Design review of a minibinder against NIF3

The target, NGG1p interacting factor NIF3, or possibly one domain of it: MDLVKIVIYTPSDYANSIRSVLAEAGAGNIGNYDSCSFSSKGVGRFRPLDGSSPHTGNIHEITEVDEERIETICPRDKAPDIISKVKAAHPYEEPAIDVYPLLDL

The starting binder, 73 residues long: GNAAAITAIAKVFLENYGKTDPENREKFLRRRLEVFSDEELERFREAVVENGEGYEEEAAEILAVADEVRRER

Structure prediction before any mutation:
């Protein structure tokens, strides 16, 4: 089975919602466990530019937000739909979402 | 599955729409709903109705946007 790791950065107050969307969309199924994920706390940092409508912060100002880095796994063929669902729930216009292939060892 | 994921998304909007900037929240919601399939959009509408108790004002606004998105298709 081709698995990928999905990594999502989200404001901390949306982290529980994002984990719920991931689980309901089919991420985090490992054997007889569902809703599996790992989360770490950190600080997101960005500067909104002209033309943005930022969830947090002001245009042309560096913004720092308490965030969680949420990671989980899913089958590669499910990843596009899972990412689409996460984006729909995510408060950012352009959420940072990374996808990494996993080796089948 | 897919329907359950759409329901989870609907709950996010119900819980957060009233807290989001009034000037931008409708445009943001519209952009998110525009990528749903017709089936997903109908499921979203159903989920907002089913889970809207306690969020009646938010639900009404969210449903109005969903209806506009559907009408434009």
């Amino acid at each position: 089975m081709d698995l990928v790791k999905i990594v999502i950065y989200t404001p901390s107050d949306y982290a529980n919602s994002i984990r719920s969307v991931l689980a309901e969309a089919g991420a985090g199924n490992i054997g007889n466990y569902d809703s599996c994920s790992f989360s770490s706390k950190g600080v997101g940092r960005f500067r909104p530019l002209d033309g943005s409508s930022p969830h947090t912060g002001n245009i042309h100002e560096i913004t720092e937000v308490d965030e969680e880095r949420i990671e989980t796994i899913c089958p590669r063929d499910k990843a596009p739909d899972i990412i689409s669902k996460v984006k729909a729930a995510h408060p950012y216009e352009e959420p940072a979402i990374d996808v990494y292939p996993l080796l089948d060892l | 599955g897919n329907a359950a994921a759409i329901t989870a998304i609907a709950k996010v909007f119900l819980e957060n729409y009233g807290k989001t900037d009034p000037e931008n929240r409708e445009k943001f919601l519209r952009r998110r709903l525009e990528v749903f399939s017709d089936e997903e959009l109908e499921r979203f509408r159903e989920a907002v109705v089913e889970n809207g108790e306690g969020y009646e004002e938010e639900a009404a606004e969210i449903l109005a946007v969903a209806d506009e998105v559907r009408r434009e298709r």

The site comprised two target helices, one carrying Tyr14, Val21 and Glu24, the other Lys85 and Ala88, plus the loop from His90 onward. The binder's first helix lay against both helices, while its second reached the loop. All structures and outcomes here were computed, with each edit's effect inferred from predictions rather than measured. Edits are always to the binder, and each design was built on and compared with the incumbent, the best so far.

Design 1. Changing alanine 4 to arginine, isoleucine 6 to glutamate and isoleucine 9 to glycine was predicted to be strongly deleterious, leaving no reliable pose. Both isoleucines had rested against target Lys85, and Ile9 also against Val21 and Ala88. Glycine probably emptied that hydrophobic center and loosened the first helix.

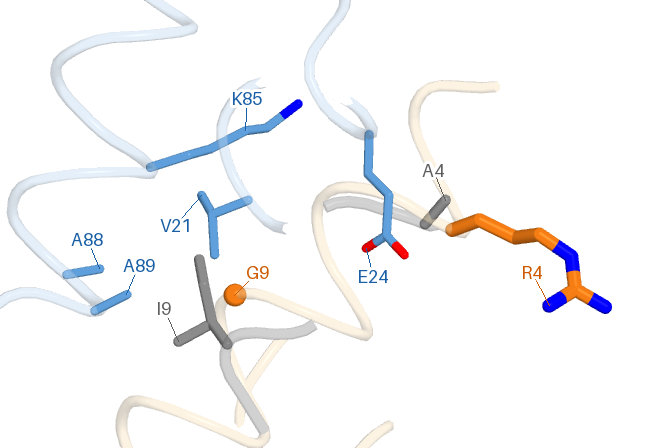
Isoleucine 9 to glycine and alanine 4 to arginine near target Val21, Glu24 and Lys85, with old side chains gray, new ones orange and target residues blue. Dashes in these pictures mark polar contacts in a single prediction; a bond that most other predictions lack is treated as absent in the text.

Design 2. With asparagine 2 to aspartate, alanine 4 to isoleucine, alanine 8 to arginine and phenylalanine 28 to isoleucine, the modelled interface deteriorated sharply. No placement was dependable. The two alanines had sat against target Glu24 and Val21, where larger side chains may not fit.

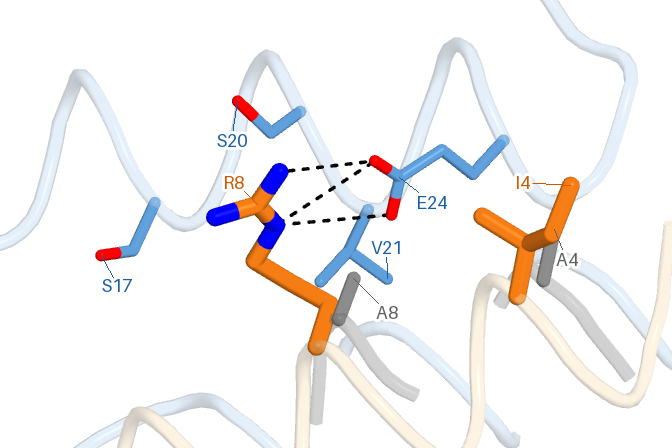
Alanine 8 to arginine and alanine 4 to isoleucine near target Val21 and Glu24.

Design 3. Glycine 1 to histidine and valine 12 to isoleucine came out far behind in the prediction, without a credible pose. Gly1 had hydrogen-bonded backbone to backbone with target Glu24, and Val12 had touched target Tyr14. Added bulk at either position could have been responsible.

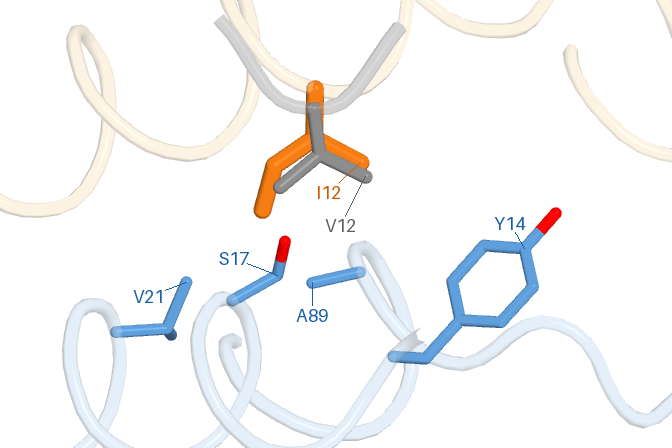
Valine 12 to isoleucine near target Tyr14, Ser17 and Ala89.

Design 4. After asparagine 2 to alanine, alanine 5 to proline and arginine 32 to lysine, predicted binding was much weaker and the pose uncertain. Arg32 had hydrogen-bonded to the backbone of target Lys87, His90 and Tyr92, a network lysine's single amine could hardly reproduce. Alanine also could not keep Asn2's bond to target Lys85, and proline may have strained the helix.

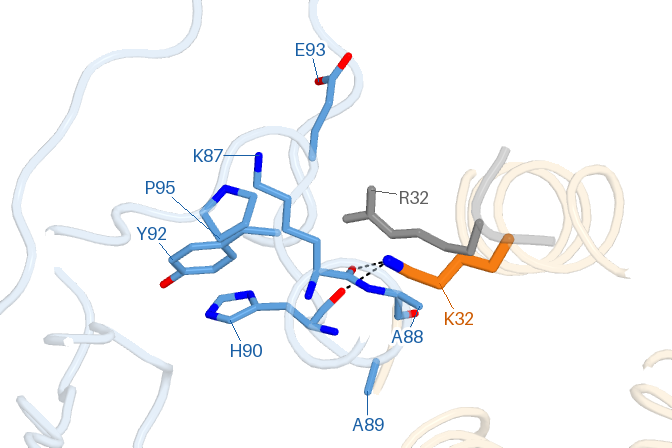
Arginine 32 to lysine near target Lys87, His90 and Tyr92.

Design 5. With glycine 1 to serine and tyrosine 17 to leucine, the modelled interface improved, and this design became the incumbent. Ser1 kept the backbone bond to target Glu24, and residue 17 made no lasting contact in either form. The gains lay elsewhere, suggesting a subtle repositioning: binder Val12 reached target Ser17 and Ala89, and binder Lys19 formed a salt bridge with target Asp13.

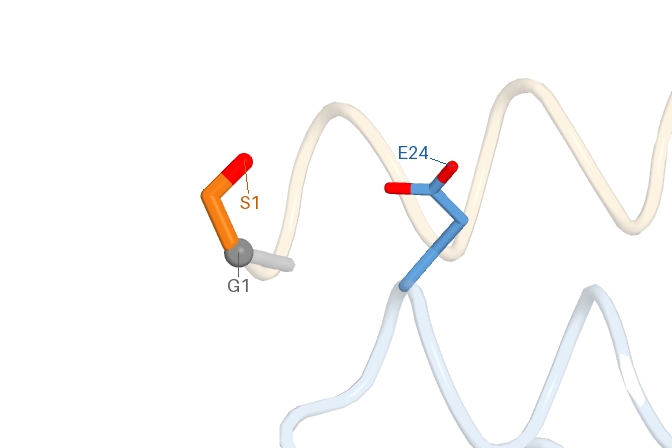
Glycine 1 to serine beside target Glu24.

Design 6. Valine 12 to threonine, glutamate 40 to aspartate and aspartate 67 to serine were together predicted to be beneficial and were carried forward. Threonine, shaped like valine, kept the packing on target Tyr14, Ser17 and Ala89, while binder Asn16 gained a hydrogen bond to Ser17. The shorter Asp40 lost a salt bridge to target Lys85 but escaped a possibly repulsive approach to Asp81. Residue 67 stayed outside the interface.

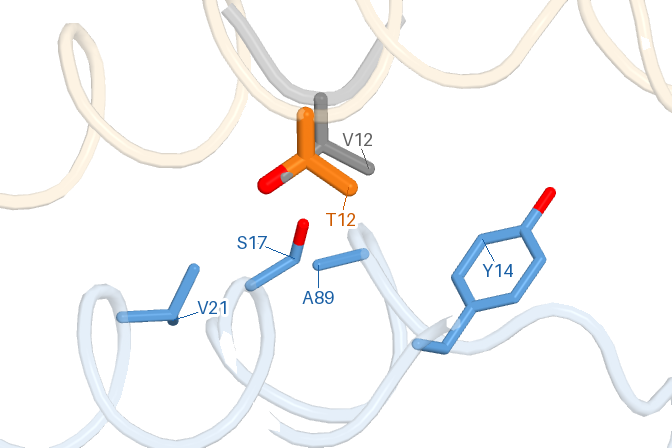
Valine 12 to threonine among target Tyr14, Ser17 and Ala89.

Design 7. Threonine 12 to alanine, leucine 17 to phenylalanine and asparagine 24 to lysine came out behind in the prediction. Ala12 only grazed target Ser17 and Ala89, and binder Lys19 lost its salt bridge to target Asp13. These losses apparently outweighed gains such as Lys24's bond to the backbone of target Pro54.

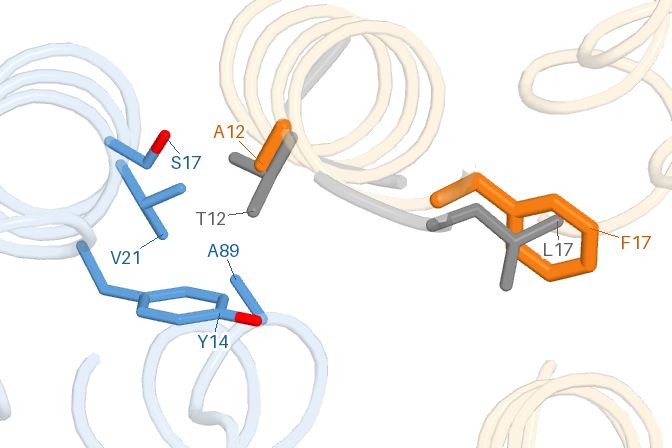
Threonine 12 to alanine and leucine 17 to phenylalanine, with target Tyr14, Ser17 and Ala89.

Design 8. Phenylalanine 13 to tryptophan, lysine 27 to phenylalanine and arginine 31 to leucine made predicted binding much weaker, with no trustworthy pose. Lys27 had hydrogen-bonded to target Ser53, while Arg31 had bonded to the backbone of target Glu93 and paired with Glu94. Hydrophobic replacements could supply none of this polar chemistry.

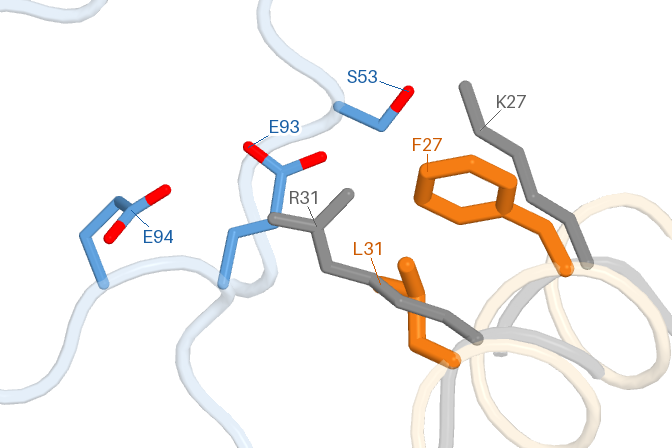
Arginine 31 to leucine and lysine 27 to phenylalanine, overlaid on the earlier pose near target Ser53, Glu93 and Glu94.

Design 9. The modelled interface deteriorated with alanine 8 to valine, phenylalanine 13 to valine and arginine 32 to glutamine. Val8 kept target Val21 and traded Glu24 for Ser20, while residue 13 remained marginal. The shorter, neutral Gln32 bonded to the backbone of target Ala88 instead of His90, Pro91 and Tyr92, plausibly loosening the hold on the loop.

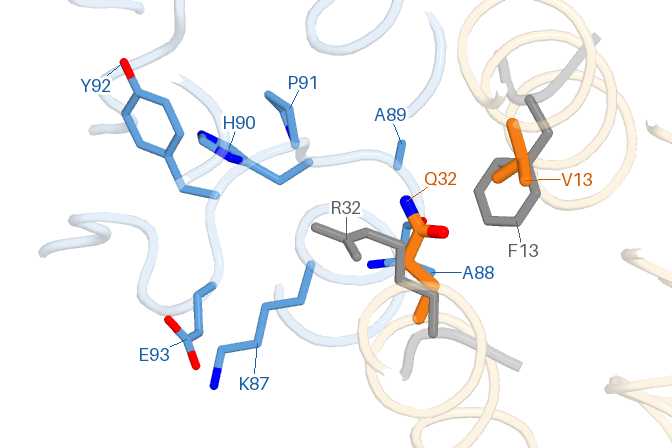
Arginine 32 to glutamine and phenylalanine 13 to valine near target Ala88, His90 and Tyr92.

Design 10. Alanine 8 to valine with arginine 31 to methionine was predicted to be severely deleterious, and the binder found no settled position. Val8 had been compatible with a pose in design 9, so suspicion fell more on Met31, which lacked the charge and hydrogen-bond donors that had engaged target Glu93 and Glu94.

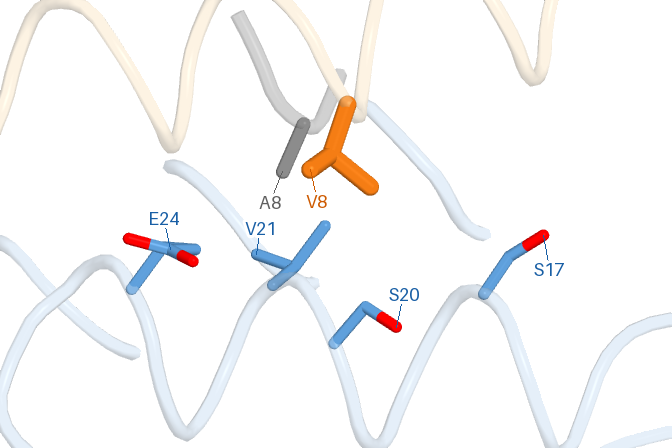
Alanine 8 to valine near target Ser20, Val21 and Glu24.

Design 11. Alanine 5 to isoleucine and lysine 27 to tryptophan fell far behind in the prediction, giving no reliable pose. Ala5 had nestled among target Glu24, Ala25 and Lys85, perhaps too tightly for a branched side chain. Tryptophan also removed the amine that had bonded to target Ser53.

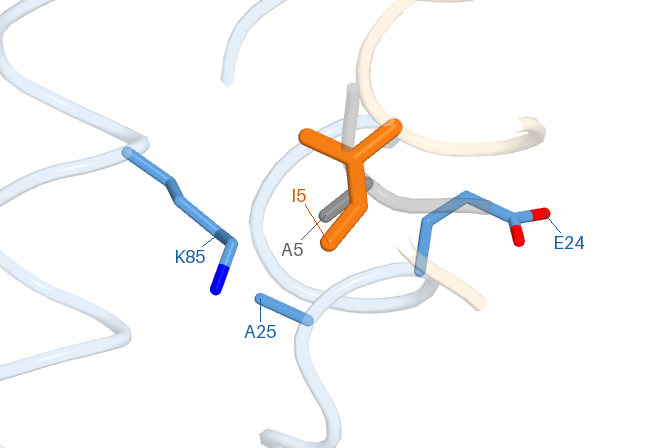
Alanine 5 to isoleucine among target Glu24, Ala25 and Lys85.

Design 12. Alanine 4 to glycine, phenylalanine 13 to isoleucine, glutamate 39 to arginine and arginine 43 to asparagine strengthened predicted binding, giving a new incumbent. Gly4 only brushed target Glu24, Ile13 only brushed Ala88, and the other two made no lasting contact. The benefit may have been indirect, since binder Ala8 gained target Ser20, Ile9 gained target Ala89, and Lys27 paired with target Glu93.

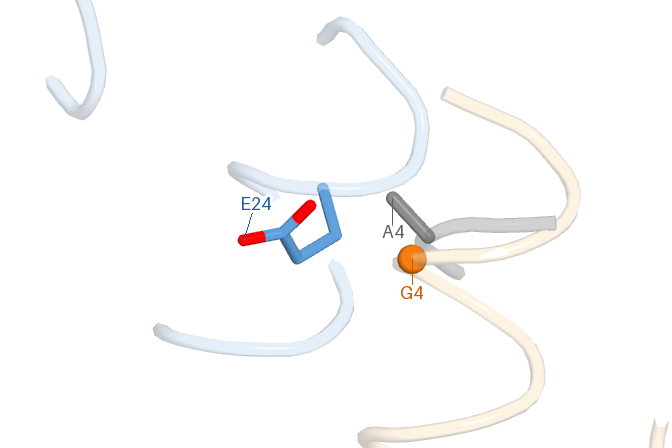
Alanine 4 to glycine beside target Glu24.

Design 13. Asparagine 24 to glutamate and glutamate 58 to aspartate were predicted to be neutral, so the incumbent stayed. Binder residue 24 skimmed target Ser53 before and after, and residue 58 was out of contact. Binder Lys27 lost its salt bridge to target Glu93, suggesting that this pairing was dispensable.

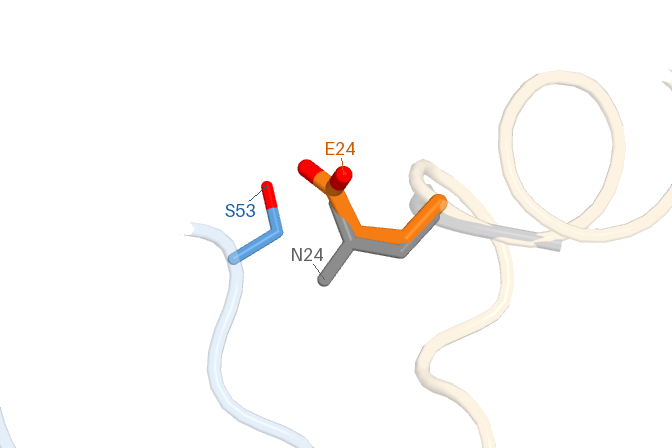
Asparagine 24 to glutamate beside target Ser53.

Design 14. With alanine 8 to leucine, isoleucine 13 to lysine, lysine 27 to arginine and arginine 32 to glutamate, the modelled interface deteriorated greatly and no pose was convincing. Glu32 could not replace arginine's hydrogen bonds to the backbone of target His90 and Tyr92. Leu8 may also have crowded target Ser20 and Val21.

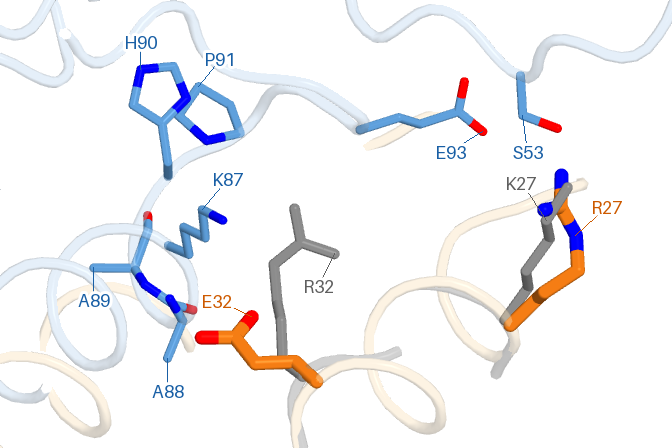
Arginine 32 to glutamate and lysine 27 to arginine, overlaid on the earlier pose near target Ser53, His90 and Glu93.

Design 15. Asparagine 2 to glutamine, alanine 5 to proline and glutamate 15 to glutamine came out far behind in the prediction. Gln2 still bonded to target Lys85 and Pro5 kept alanine's neighbors, but binder Ser1 lost its backbone bond to target Glu24. Proline may have distorted the helix's start, though the contacts hardly explained so large a drop.

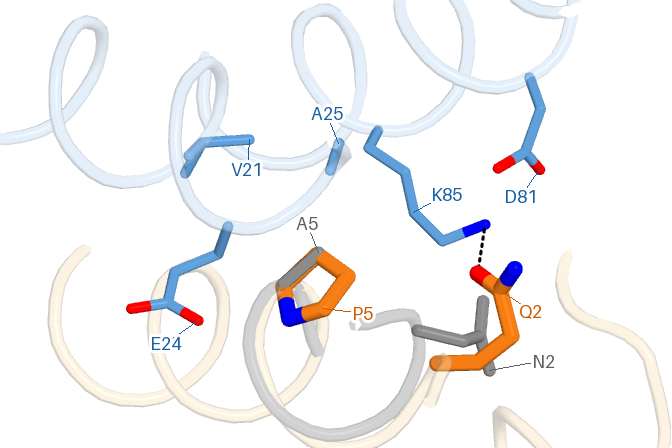
Alanine 5 to proline and asparagine 2 to glutamine near target Glu24, Ala25 and Lys85.

Design 16. Predicted binding was weaker with asparagine 2 to serine and threonine 12 to serine. Ser2 lost the hydrogen bond to target Lys85. Ser12 bonded to target Ser17 but gave up threonine's packing on Tyr14 and Ala89, hinting that a hydroxyl could not make up for the missing methyl.

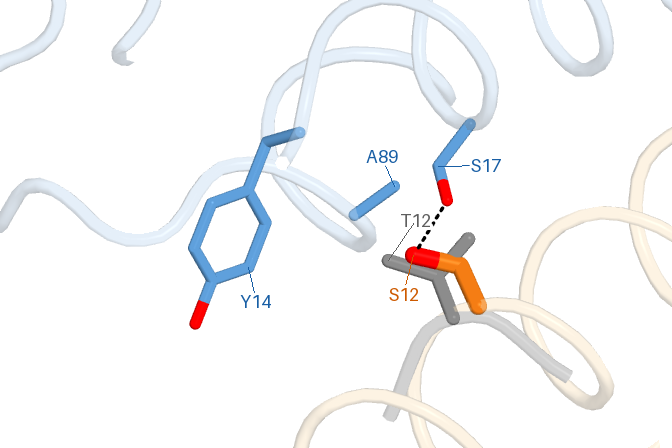
Threonine 12 to serine among target Tyr14, Ser17 and Ala89.

Design 17. Arginine 31 to histidine and arginine 32 to histidine were predicted to be highly deleterious, leaving the binder's position unresolved. Shorter and mostly uncharged, the histidines probably could not maintain the bonds to the backbone of target His90, Tyr92 and Glu93 or the salt bridge to Glu94.

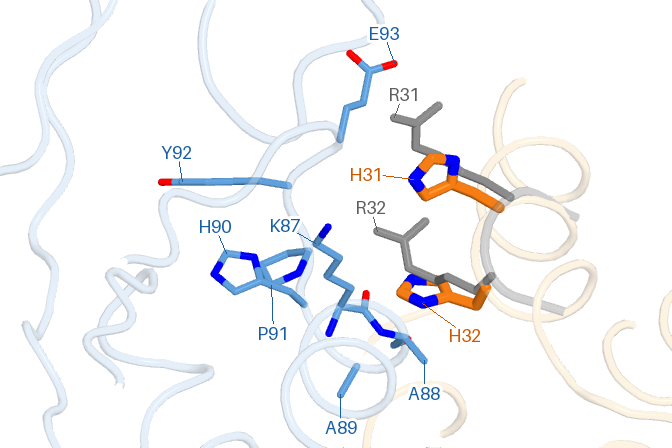
Arginines 31 and 32 to histidine, overlaid on the earlier pose near target His90, Tyr92 and Glu93.

Design 18. Threonine 20 to valine, aspartate 21 to proline and phenylalanine 28 to aspartate came out ahead in the prediction and were kept. None of the new residues held a steady contact, and Phe28 had only grazed target His90 and Pro91. Binder Arg31 traded its bonds with target Glu93 and Glu94 for the backbone of Lys87 and His90, and binder Thr12 bonded to target Ser17. Proline may have stiffened the binder loop preceding the second helix.

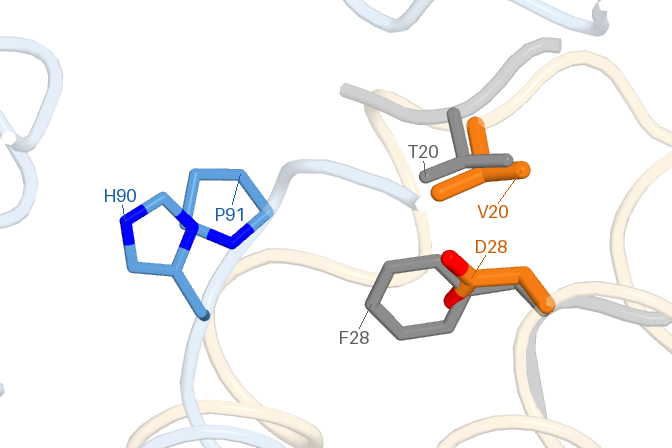
Phenylalanine 28 to aspartate and threonine 20 to valine, with target His90 and Pro91.

Design 19. Serine 1 to valine, alanine 5 to histidine and threonine 12 to valine left predicted binding much weaker. Val1 lost the backbone bond to target Glu24, Val12 the bond to target Ser17, and binder Asn2 its bond to target Lys85. His5 kept alanine's neighbors but may have pushed the helix's start outward. Valine at 12 had served in earlier incumbents, making it a less likely cause.

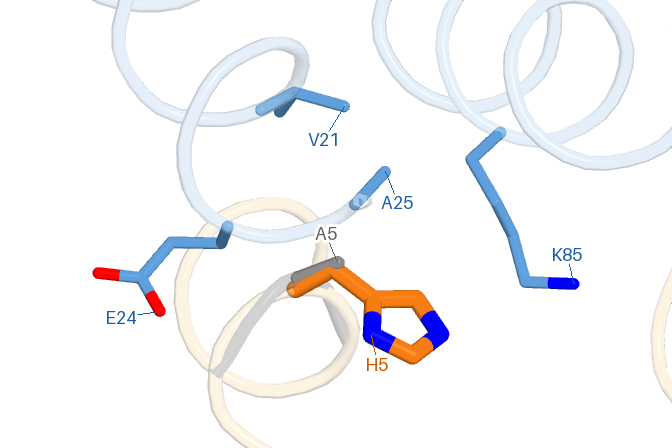
Alanine 5 to histidine among target Glu24, Ala25 and Lys85.

The best overall was design 18, which also carried the edits of designs 5, 6 and 12: SNAGAITAIAKTILENLGKVPPENREKDLRRRLEVFSDRDLENFREAVVENGEGYEEEAAEILAVASEVRRER

Its modelled interface was confident and far superior to the starting one. In this model, binder Asp40 had come to pair with target Lys85, close to Asp81.

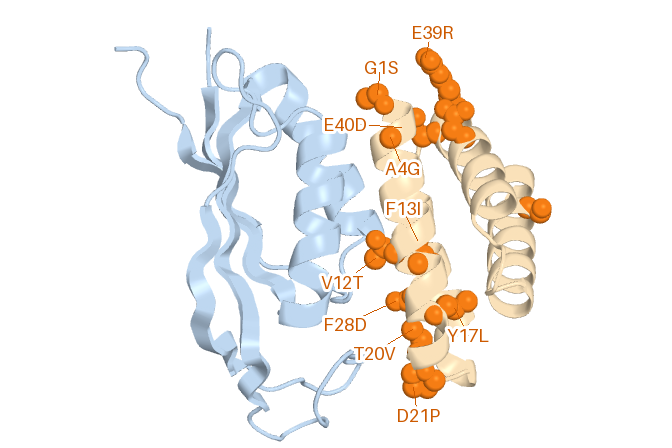
The final complex, target pale blue and binder pale orange, with side chains that differ from the start as orange spheres.

Because edits always came in groups, preferences at single positions remain inferences. On the binder's first helix, the predictions favored isoleucines at 6 and 9 against target Lys85, with Ile9 also covering Val21, Ala88 and Ala89. They favored alanines at 5 and 8, small residues at 1 and 4, and Asn2 bonding to target Lys85. Threonine suited position 12, packing on target Tyr14 while bonding to Ser17. On the second helix, they favored arginines at 31 and 32, donating hydrogen bonds to the target backbone from Lys87 to Tyr92, and Lys27 reaching target Ser53. The predictions argued against bulk or proline where the first helix fitted closely, against shrinking residues 9 or 12, and against replacing either arginine, since every design that did so came out behind.